# Designing a minibinder against an aminopeptidase domain

An arginine stands out at this site, where three aspartates of the starting binder converge on it. The target is a peptidase M1 alanyl aminopeptidase C-terminal domain-containing protein from Halothiobacillaceae. All structures and binding outcomes here are computed, not measured.

Target sequence: MLTAFEARWRHDPLVMDKWFALQAQRSDENALARVMALMEHPTFSIKNPNRVRALIGSFARINPLRFHDSSGSGYQWLADRIIELDAMNPQIAARMASVFNTWKRFDGNRAALMRGALKKIHDRPDCSADLAEITGKALGH

Starting 90-residue minibinder: MHYLREAVKTIVEVVKSGNASDEEFDKAFMNLMNRLAKEYDEEKDPEKKELIFEMAKILFLILEYYDEGDEEKANEEADKLVEVFEKLVQ

Here is the predicted structure of the unmutated complex.
């Protein structure tokens, strides 16, 4: 049924954006692995802002119980995606990084992990001005 | 379920009061978040798991609106949180 849906609609960008977003919101324990696998899907491109928002953005903002796993794996994965995005579209990278703005409101473990992710993004010689501004502000610079 | 009800009441009271300190909000937010994560992992009924997950999504919307100072939208999400909780405990 999902495969038939995908085959039917694979050429409709609005429908496919919604499809990716729905996949990103599935809440089972395999959520991050599924999002990582979907980045290899033929219709996904990290150069497509709508598809990035639909898959990566939805996982980070709309799948909170899995994104905020206490291991920090979601935070590290997102940080790596933000760094990759920064080389292509600093404005999108900065928007994704704003997910970390509320890090101080979390428990000590998650707060430390998110702070570490912010530092990994920010403390790079090639960090774009847009991204450096957002992450520096989140860090209290 | 008793702890979940108290956690929901607390965050709703903090949000709707308009006078809560950031410390009061942070405590209520983390308490409900941790409770929802525990309830989600322990719940075996798929329909109830979906309701718990929906509550978590709403809680994070409350966080965003509260952090932005958008009191009206934070209150709207707090109302939705209660509505979903009532469905969960029926």
């Amino acid at each position: 049924m999902l495969t038939a849906f995908e085959a039917r609609w694979r050429h409709d960008p609005l429908v496919m954006d919604k499809w990716f977003a729905l996949q990103a919101q599935r809440s089972d324990e395999n959520a991050l692995a599924r999002v990582m696998a979907l980045m290899e899907h033929p219709t996904f491109s990290i150069k497509n802002p709508n598809r990035v928002r639909a898959l990566i953005g939805s996982f980070a903002r709309i799948n909170p119980l899995r994104f905020h796993d206490s291991s920090g794996s979601g935070y590290q994965w997102l940080a790596d995606r933000i760094i990759e995005l920064d080389a292509m579209n600093p404005q999108i990278a900065a928007r994704m990084a704003s997910v970390f703005n509320t890090w101080k409101r979390f428990d000590g473990n998650r707060a430390a992990l998110m702070r570490g992710a912010l530092k990994k993004i920010h403390d790079r010689p090639d960090c774009s001005a847009d991204l450096a501004e957002i992450t520096g502000k989140a860090l209290g610079h | 379920m008793h702890y979940l009800r108290e956690a929901v009441k607390t965050i709703v009271e903090v949000v709707k009061s308009g006078n809560a300190s950031d410390e009061e909000f942070d405590k209520a937010f983390m308490n409900l978040m941790n409770r929802l994560a525990k309830e989600y992992d322990e719940e075996k009924d798929p329909e109830k798991k979906e309701l718990i997950f929906e509550m978590a999504k709403i809680l994070f919307l409350i966080l965003e609106y509260y952090d932005e100072g958008d009191e009206e939208k934070a209150n709207e999400e707090a109302d939705k949180l209660v509505e979903v909780f009532e469905k969960l405990v029926q």

That arginine is the target's Arg105, and its neighbor Phe106, along with Pro64 and Leu65, offers nonpolar surface to the binder's helices 2 and 3. Each variant mutates the current lead, the best binder so far.

## Met30 to Glu, Met33 to Lys

Problem: What happens when two helix 2 methionines become charged?

Solution: Predicted binding is weaker. Both methionines lie against the target's Phe106, and the variant cannot be placed reliably. Charges probably suit that ring poorly, so the starting design stays.

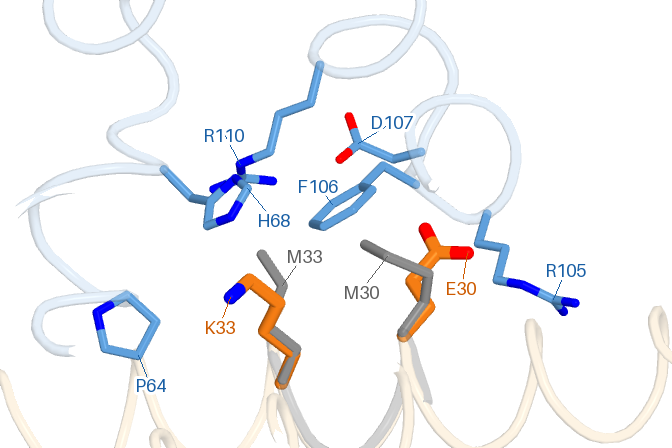
Met30 to Glu and Met33 to Lys, overlaid on the earlier pose near Phe106, Asp107 and Arg110, with old side chains gray, new ones orange and target residues blue. Dashes in these pictures mark polar contacts in a single prediction; a bond that most other predictions lack is treated as absent in the text.

## Asn34 to Asp, Leu63 to Ser

Problem: How does an acid on helix 2 fare alongside a serine on helix 3?

Solution: The pair comes out behind in the prediction. Asn34 only grazes target Arg110, whereas Leu63 nestles against target Thr102, Arg105 and Phe106. Serine may leave a gap, though no dependable pose emerges.

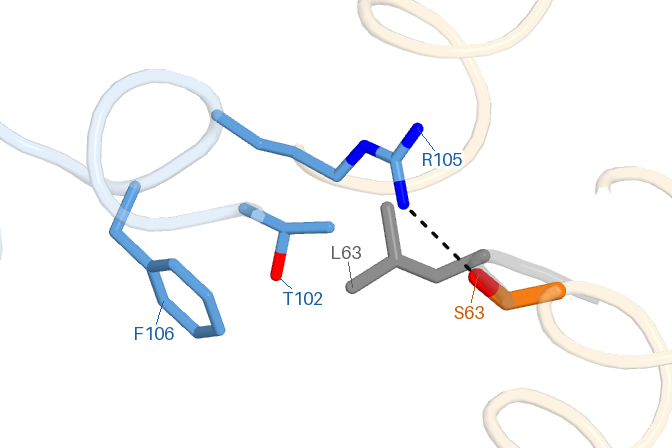
Leu63 to Ser beside target Thr102, Arg105 and Phe106.

## Phe60 to Leu, Leu63 to Arg

Problem: What if helix 3 loses a ring and gains a positive charge?

Solution: The predicted effect is strongly negative. Phe60 covers target Pro64, His68 and Phe106, and Leu63 touches target Arg105. The new arrangement is uncertain, but reduced packing and repulsion between arginines are plausible.

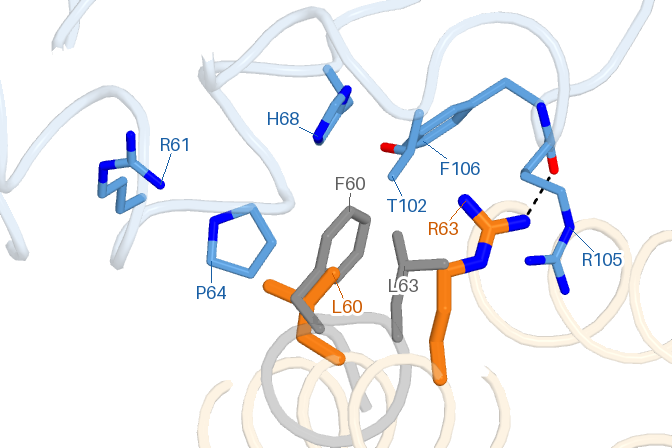
Phe60 to Leu and Leu63 to Arg near target Pro64, Arg105 and Phe106.

## Asp26 to Glu, Phe29 to Ile

Problem: What do a longer acid and a branched side chain do on helix 2?

Solution: They are predicted to weaken binding greatly. Asp26 forms a salt bridge with target Arg105 and Phe29 meets target Phe106, while the variant finds no convincing placement. Charge and nonpolar character are preserved, suggesting that shape matters.

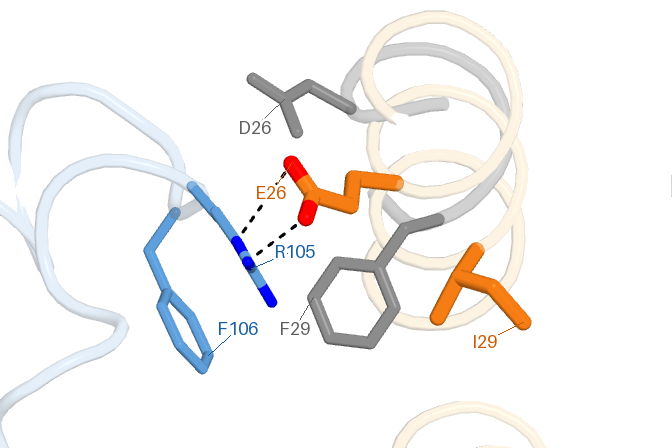
Asp26 to Glu and Phe29 to Ile beside target Arg105 and Phe106.

## Phe29 to Leu, Glu64 to Tyr

Problem: What follows when helix 2 loses a ring and helix 3 gains one?

Solution: Predicted binding is far weaker. The mutations remove the ring against target Phe106 and the acid paired with target Arg61. Either loss could be responsible, and the new contacts remain unresolved.

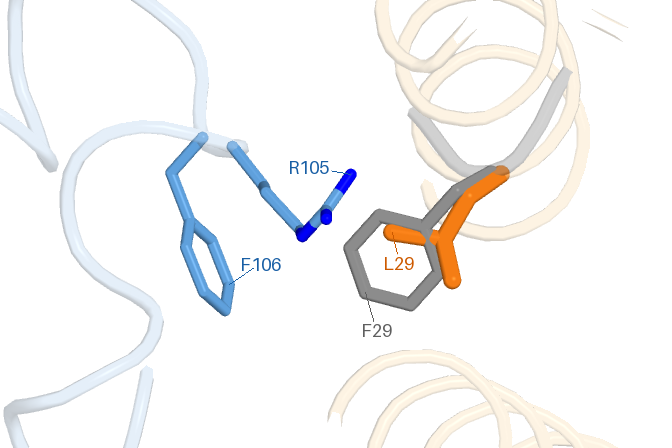
Phe29 to Leu, overlaid on the earlier pose near target Arg105 and Phe106.

## Phe53 to Asp, Phe60 to Tyr

Problem: How do more polar replacements for two helix 3 phenylalanines perform?

Solution: They come out far ahead in the prediction, and this variant becomes the current lead. Phe53 rests on target Ser27 and Asn63, whereas Asp53 hydrogen-bonds to Ser27, perhaps a better match for this polar patch. Tyr60 keeps target Pro64 and His68 but loses Phe106, and binder Met33 leaves target Arg110. Neither mutation can be credited alone.

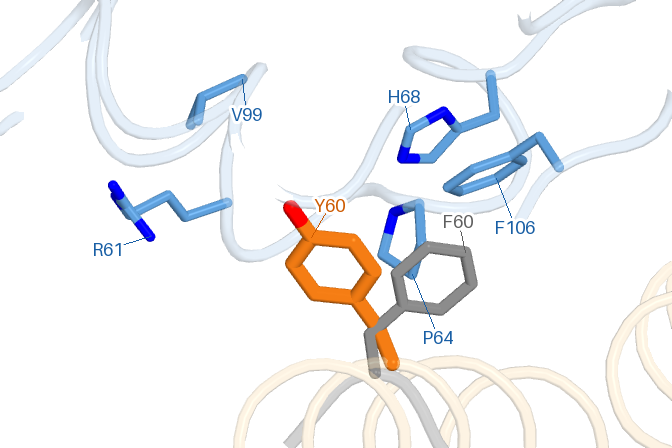
Phe60 to Tyr among target Pro64, His68 and Phe106.

## Tyr40 to Glu, Ala56 to Leu

Problem: What comes of adding an acid to helix 2 and bulk to helix 3?

Solution: Predicted binding weakens sharply. Tyr40 and Ala56 both touch target Leu65, with Tyr40 also reaching target Ser27. The variant has no trustworthy pose; glutamate may sacrifice packing, or leucine may crowd it.

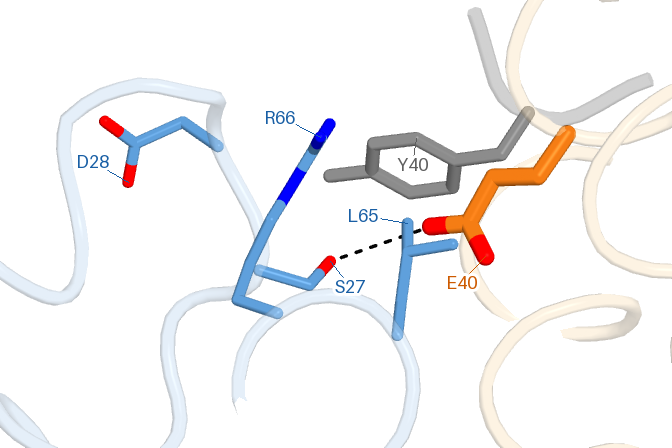
Tyr40 to Glu near target Ser27 and Leu65.

## Ala56 to Phe, Asp67 to Tyr

Problem: How does helix 3 respond to two additional rings?

Solution: The variant falls far behind in the prediction. Ala56 sits against target Leu65, and Asp67 touches target Thr102 while pairing with Arg105. Crowding or a lost salt bridge could explain this, although the new geometry is unclear.

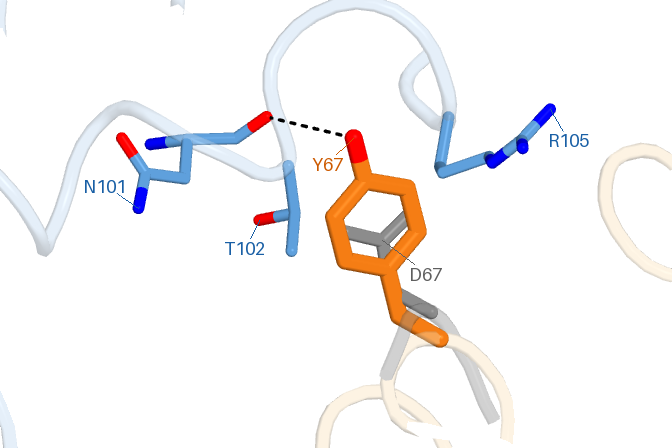
Asp67 to Tyr beside target Asn101, Thr102 and Arg105.

## Asp22 to Leu, Asp53 to Ala

Problem: What if each interface helix trades an aspartate for a nonpolar residue?

Solution: Predicted binding is much weaker. Asp22's salt bridge to target Arg105 and Asp53's hydrogen bond to target Ser27 give way to glancing contacts. Binder Tyr66 and Asp67 also stop packing against target Arg105 and Thr102, respectively. One or both polar links probably help seat the binder.

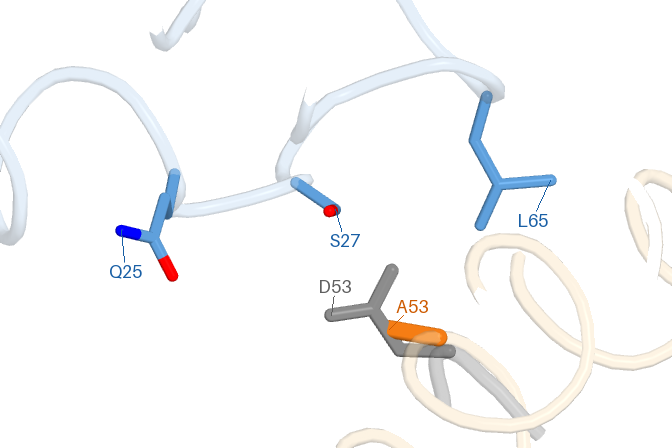
Asp53 to Ala near target Gln25, Ser27 and Leu65.

## Met33 to Phe, Tyr60 to Phe

Problem: What does introducing phenylalanine on helix 2 and restoring it on helix 3 do?

Solution: The predicted effect is positive, and both mutations carry forward. Met33 has no consistent partner, whereas Phe33 reaches target Pro64, Leu65 and His68, and Phe60 regains target Phe106. Binder Tyr40 and Lys57 add hydrogen bonds to the target backbone, though Leu63 and Asp67 lose some packing. Fuller coverage around target Pro64 may explain the gain.

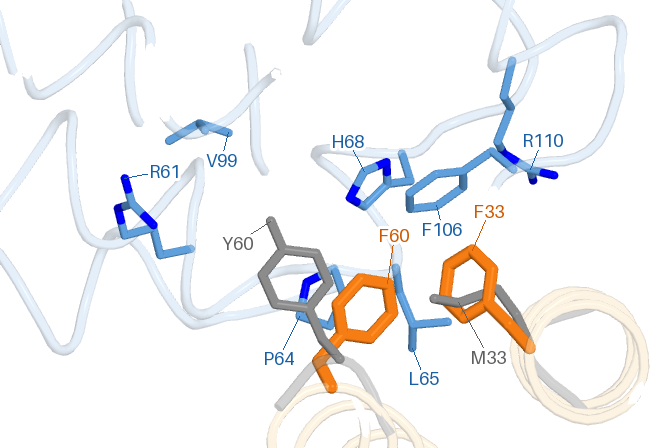
Met33 to Phe and Tyr60 to Phe among target Pro64, Leu65, His68 and Phe106.

## Asp26 to Ile, Asp41 to Glu

Problem: What results from removing one helix 2 acid and lengthening another?

Solution: The combination is predicted to weaken binding. Glu41 preserves the salt bridge to target Arg66, while Ile26 still touches target Arg105 but cannot pair with its charge. That loss is the likelier cause.

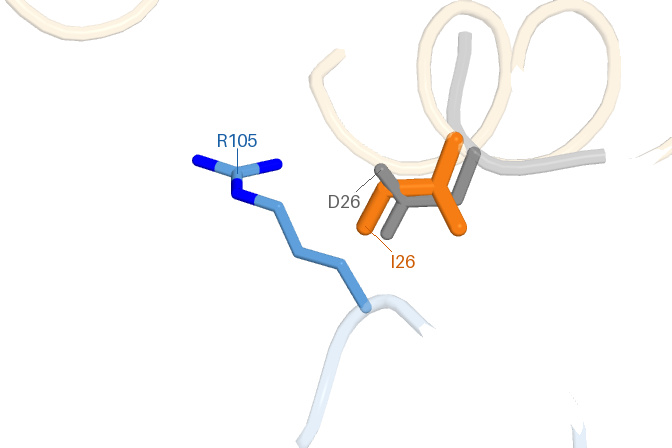
Asp26 to Ile beside target Arg105.

## Leu36 to Gln, Phe60 to Gln

Problem: How does a glutamine on each interface helix affect the design?

Solution: Predicted binding is stronger, making this the current lead. Position 36 only brushes target Leu65 either way, and Gln60 keeps target Pro64 while losing His68 and Phe106. Binder Asp22 and Phe25 gain contacts with target Arg105, and binder Leu63 regains Phe106, but binder Phe33, Asn34 and Tyr40 give up contacts. The glutamines' own contacts do not explain the gain; a shift toward Arg105 might.

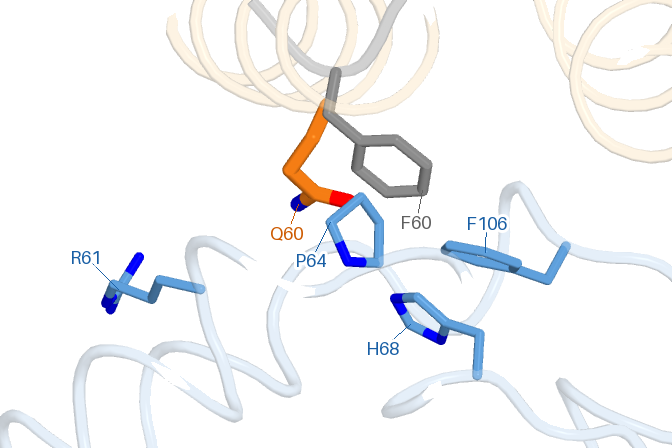
Phe60 to Gln near target Pro64, His68 and Phe106.

## Phe33 to Leu, Gln60 to Met

Problem: What if binder positions 33 and 60 both carry nonpolar side chains without rings?

Solution: The variant comes out behind in the prediction. Leu33 meets target Phe106 instead of Pro64 and His68, while Met60 keeps Pro64 and adds His68. Binder Lys57 loses its hydrogen bond to the backbone of target Gln25. New contacts with target Arg110 apparently do not compensate.

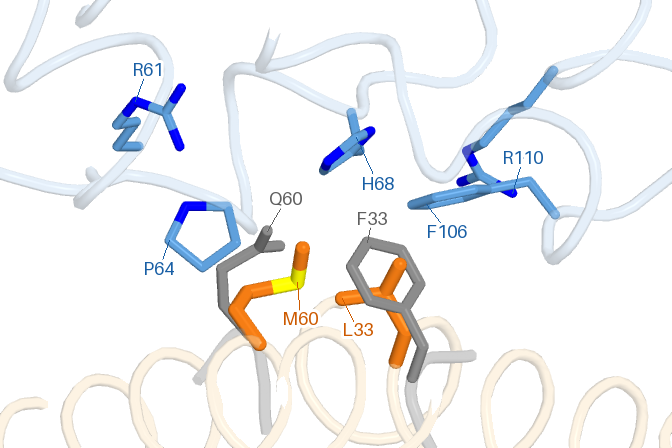
Phe33 to Leu and Gln60 to Met near target Pro64, His68 and Phe106.

## Phe33 to Tyr, Gln60 to Tyr

Problem: How do tyrosines fare at the same two positions?

Solution: Their predicted effect is negative. Tyr33 exchanges packing against target Pro64 and His68 for contact with Leu65 and a hydrogen bond to Pro64's backbone. Tyr60 adds target His68. These contacts offer no clear explanation.

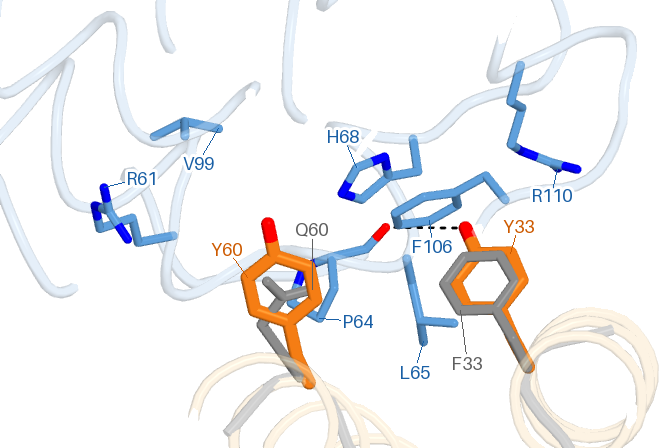
Phe33 to Tyr and Gln60 to Tyr among target Pro64, Leu65 and His68.

## Phe33 to Leu, Gln60 to Glu

Problem: What happens when leucine on helix 2 accompanies an acid on helix 3?

Solution: Binding is predicted to weaken. Glu60 keeps target Pro64 and hydrogen-bonds to His68, but Leu33 leaves both for target Phe106 and Arg110. Both Leu33 variants trail the current lead, hinting that phenylalanine fits better, though neither isolates the mutation.

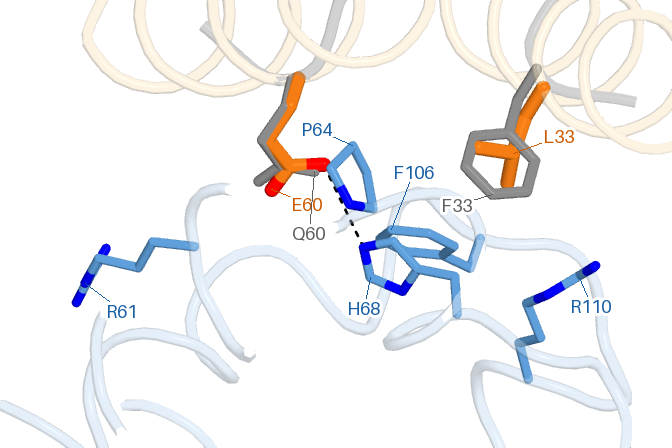
Phe33 to Leu and Gln60 to Glu near target Pro64, His68, Phe106 and Arg110.

## Asp22 to Glu, Tyr40 to Phe

Problem: What comes of lengthening an acid and removing a hydroxyl on helix 2?

Solution: Predicted binding is essentially unchanged, and the current lead stays. Glu22 still pairs with target Arg105, and Phe40 still rests on target Ser27 and Leu65. The charge and the ring seem sufficient.

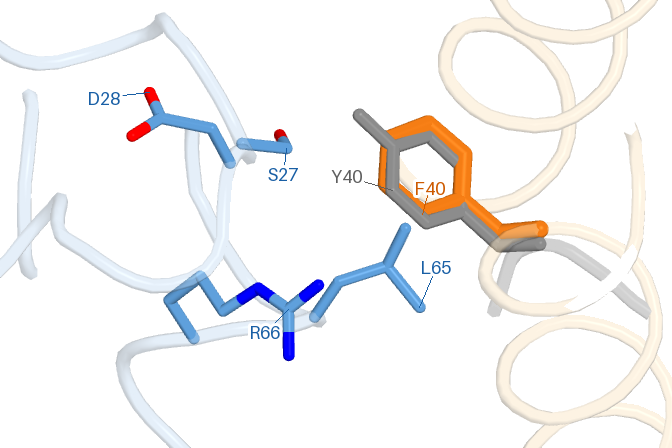
Tyr40 to Phe beside target Ser27 and Leu65.

## What this target wants from a binder

The best design comes out far ahead of the start in the prediction, with a confidently modelled interface. It carries Met33 to Phe, Leu36 to Gln, Phe53 to Asp and Phe60 to Gln.

Final sequence: MHYLREAVKTIVEVVKSGNASDEEFDKAFMNLFNRQAKEYDEEKDPEKKELIDEMAKILQLILEYYDEGDEEKANEEADKLVEVFEKLVQ

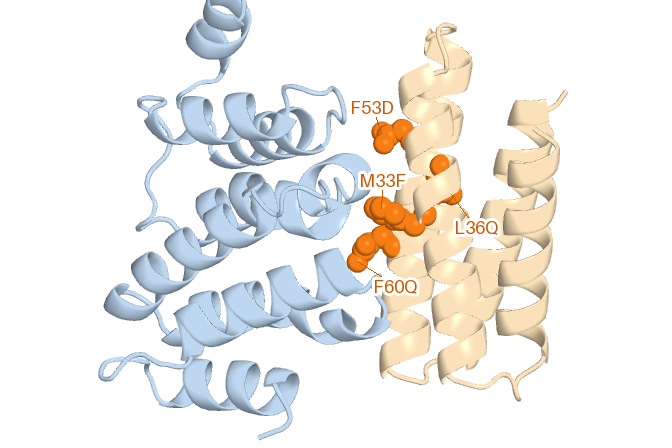
The final complex, with the target pale blue, the binder pale orange and side chains differing from the start as orange spheres.

Because the mutations come in pairs, preferences at single positions are inferences. The predictions favor acids at binder positions 22, 26 and 67 around target Arg105, with either acid tolerated at 22 and aspartate the safer choice at 26. Binder acids at 41 and 64 meet target Arg66 and Arg61, while Asp53 hydrogen-bonds to target Ser27.

For packing, the predictions favor binder Phe29, Met30 and Leu63 against target Phe106, and binder Phe33 against target Pro64 and His68. Target Leu65 appears best served by a ring at binder position 40 and a small residue at 56. Position 60 need not be aromatic, since the best design has glutamine both there and at 36.

The predictions argue against stripping acids from around Arg105, replacing the nonpolar partners of Phe106 at 30 and 63 with polar or charged residues, removing the ring at 29 or 33, and enlarging position 56.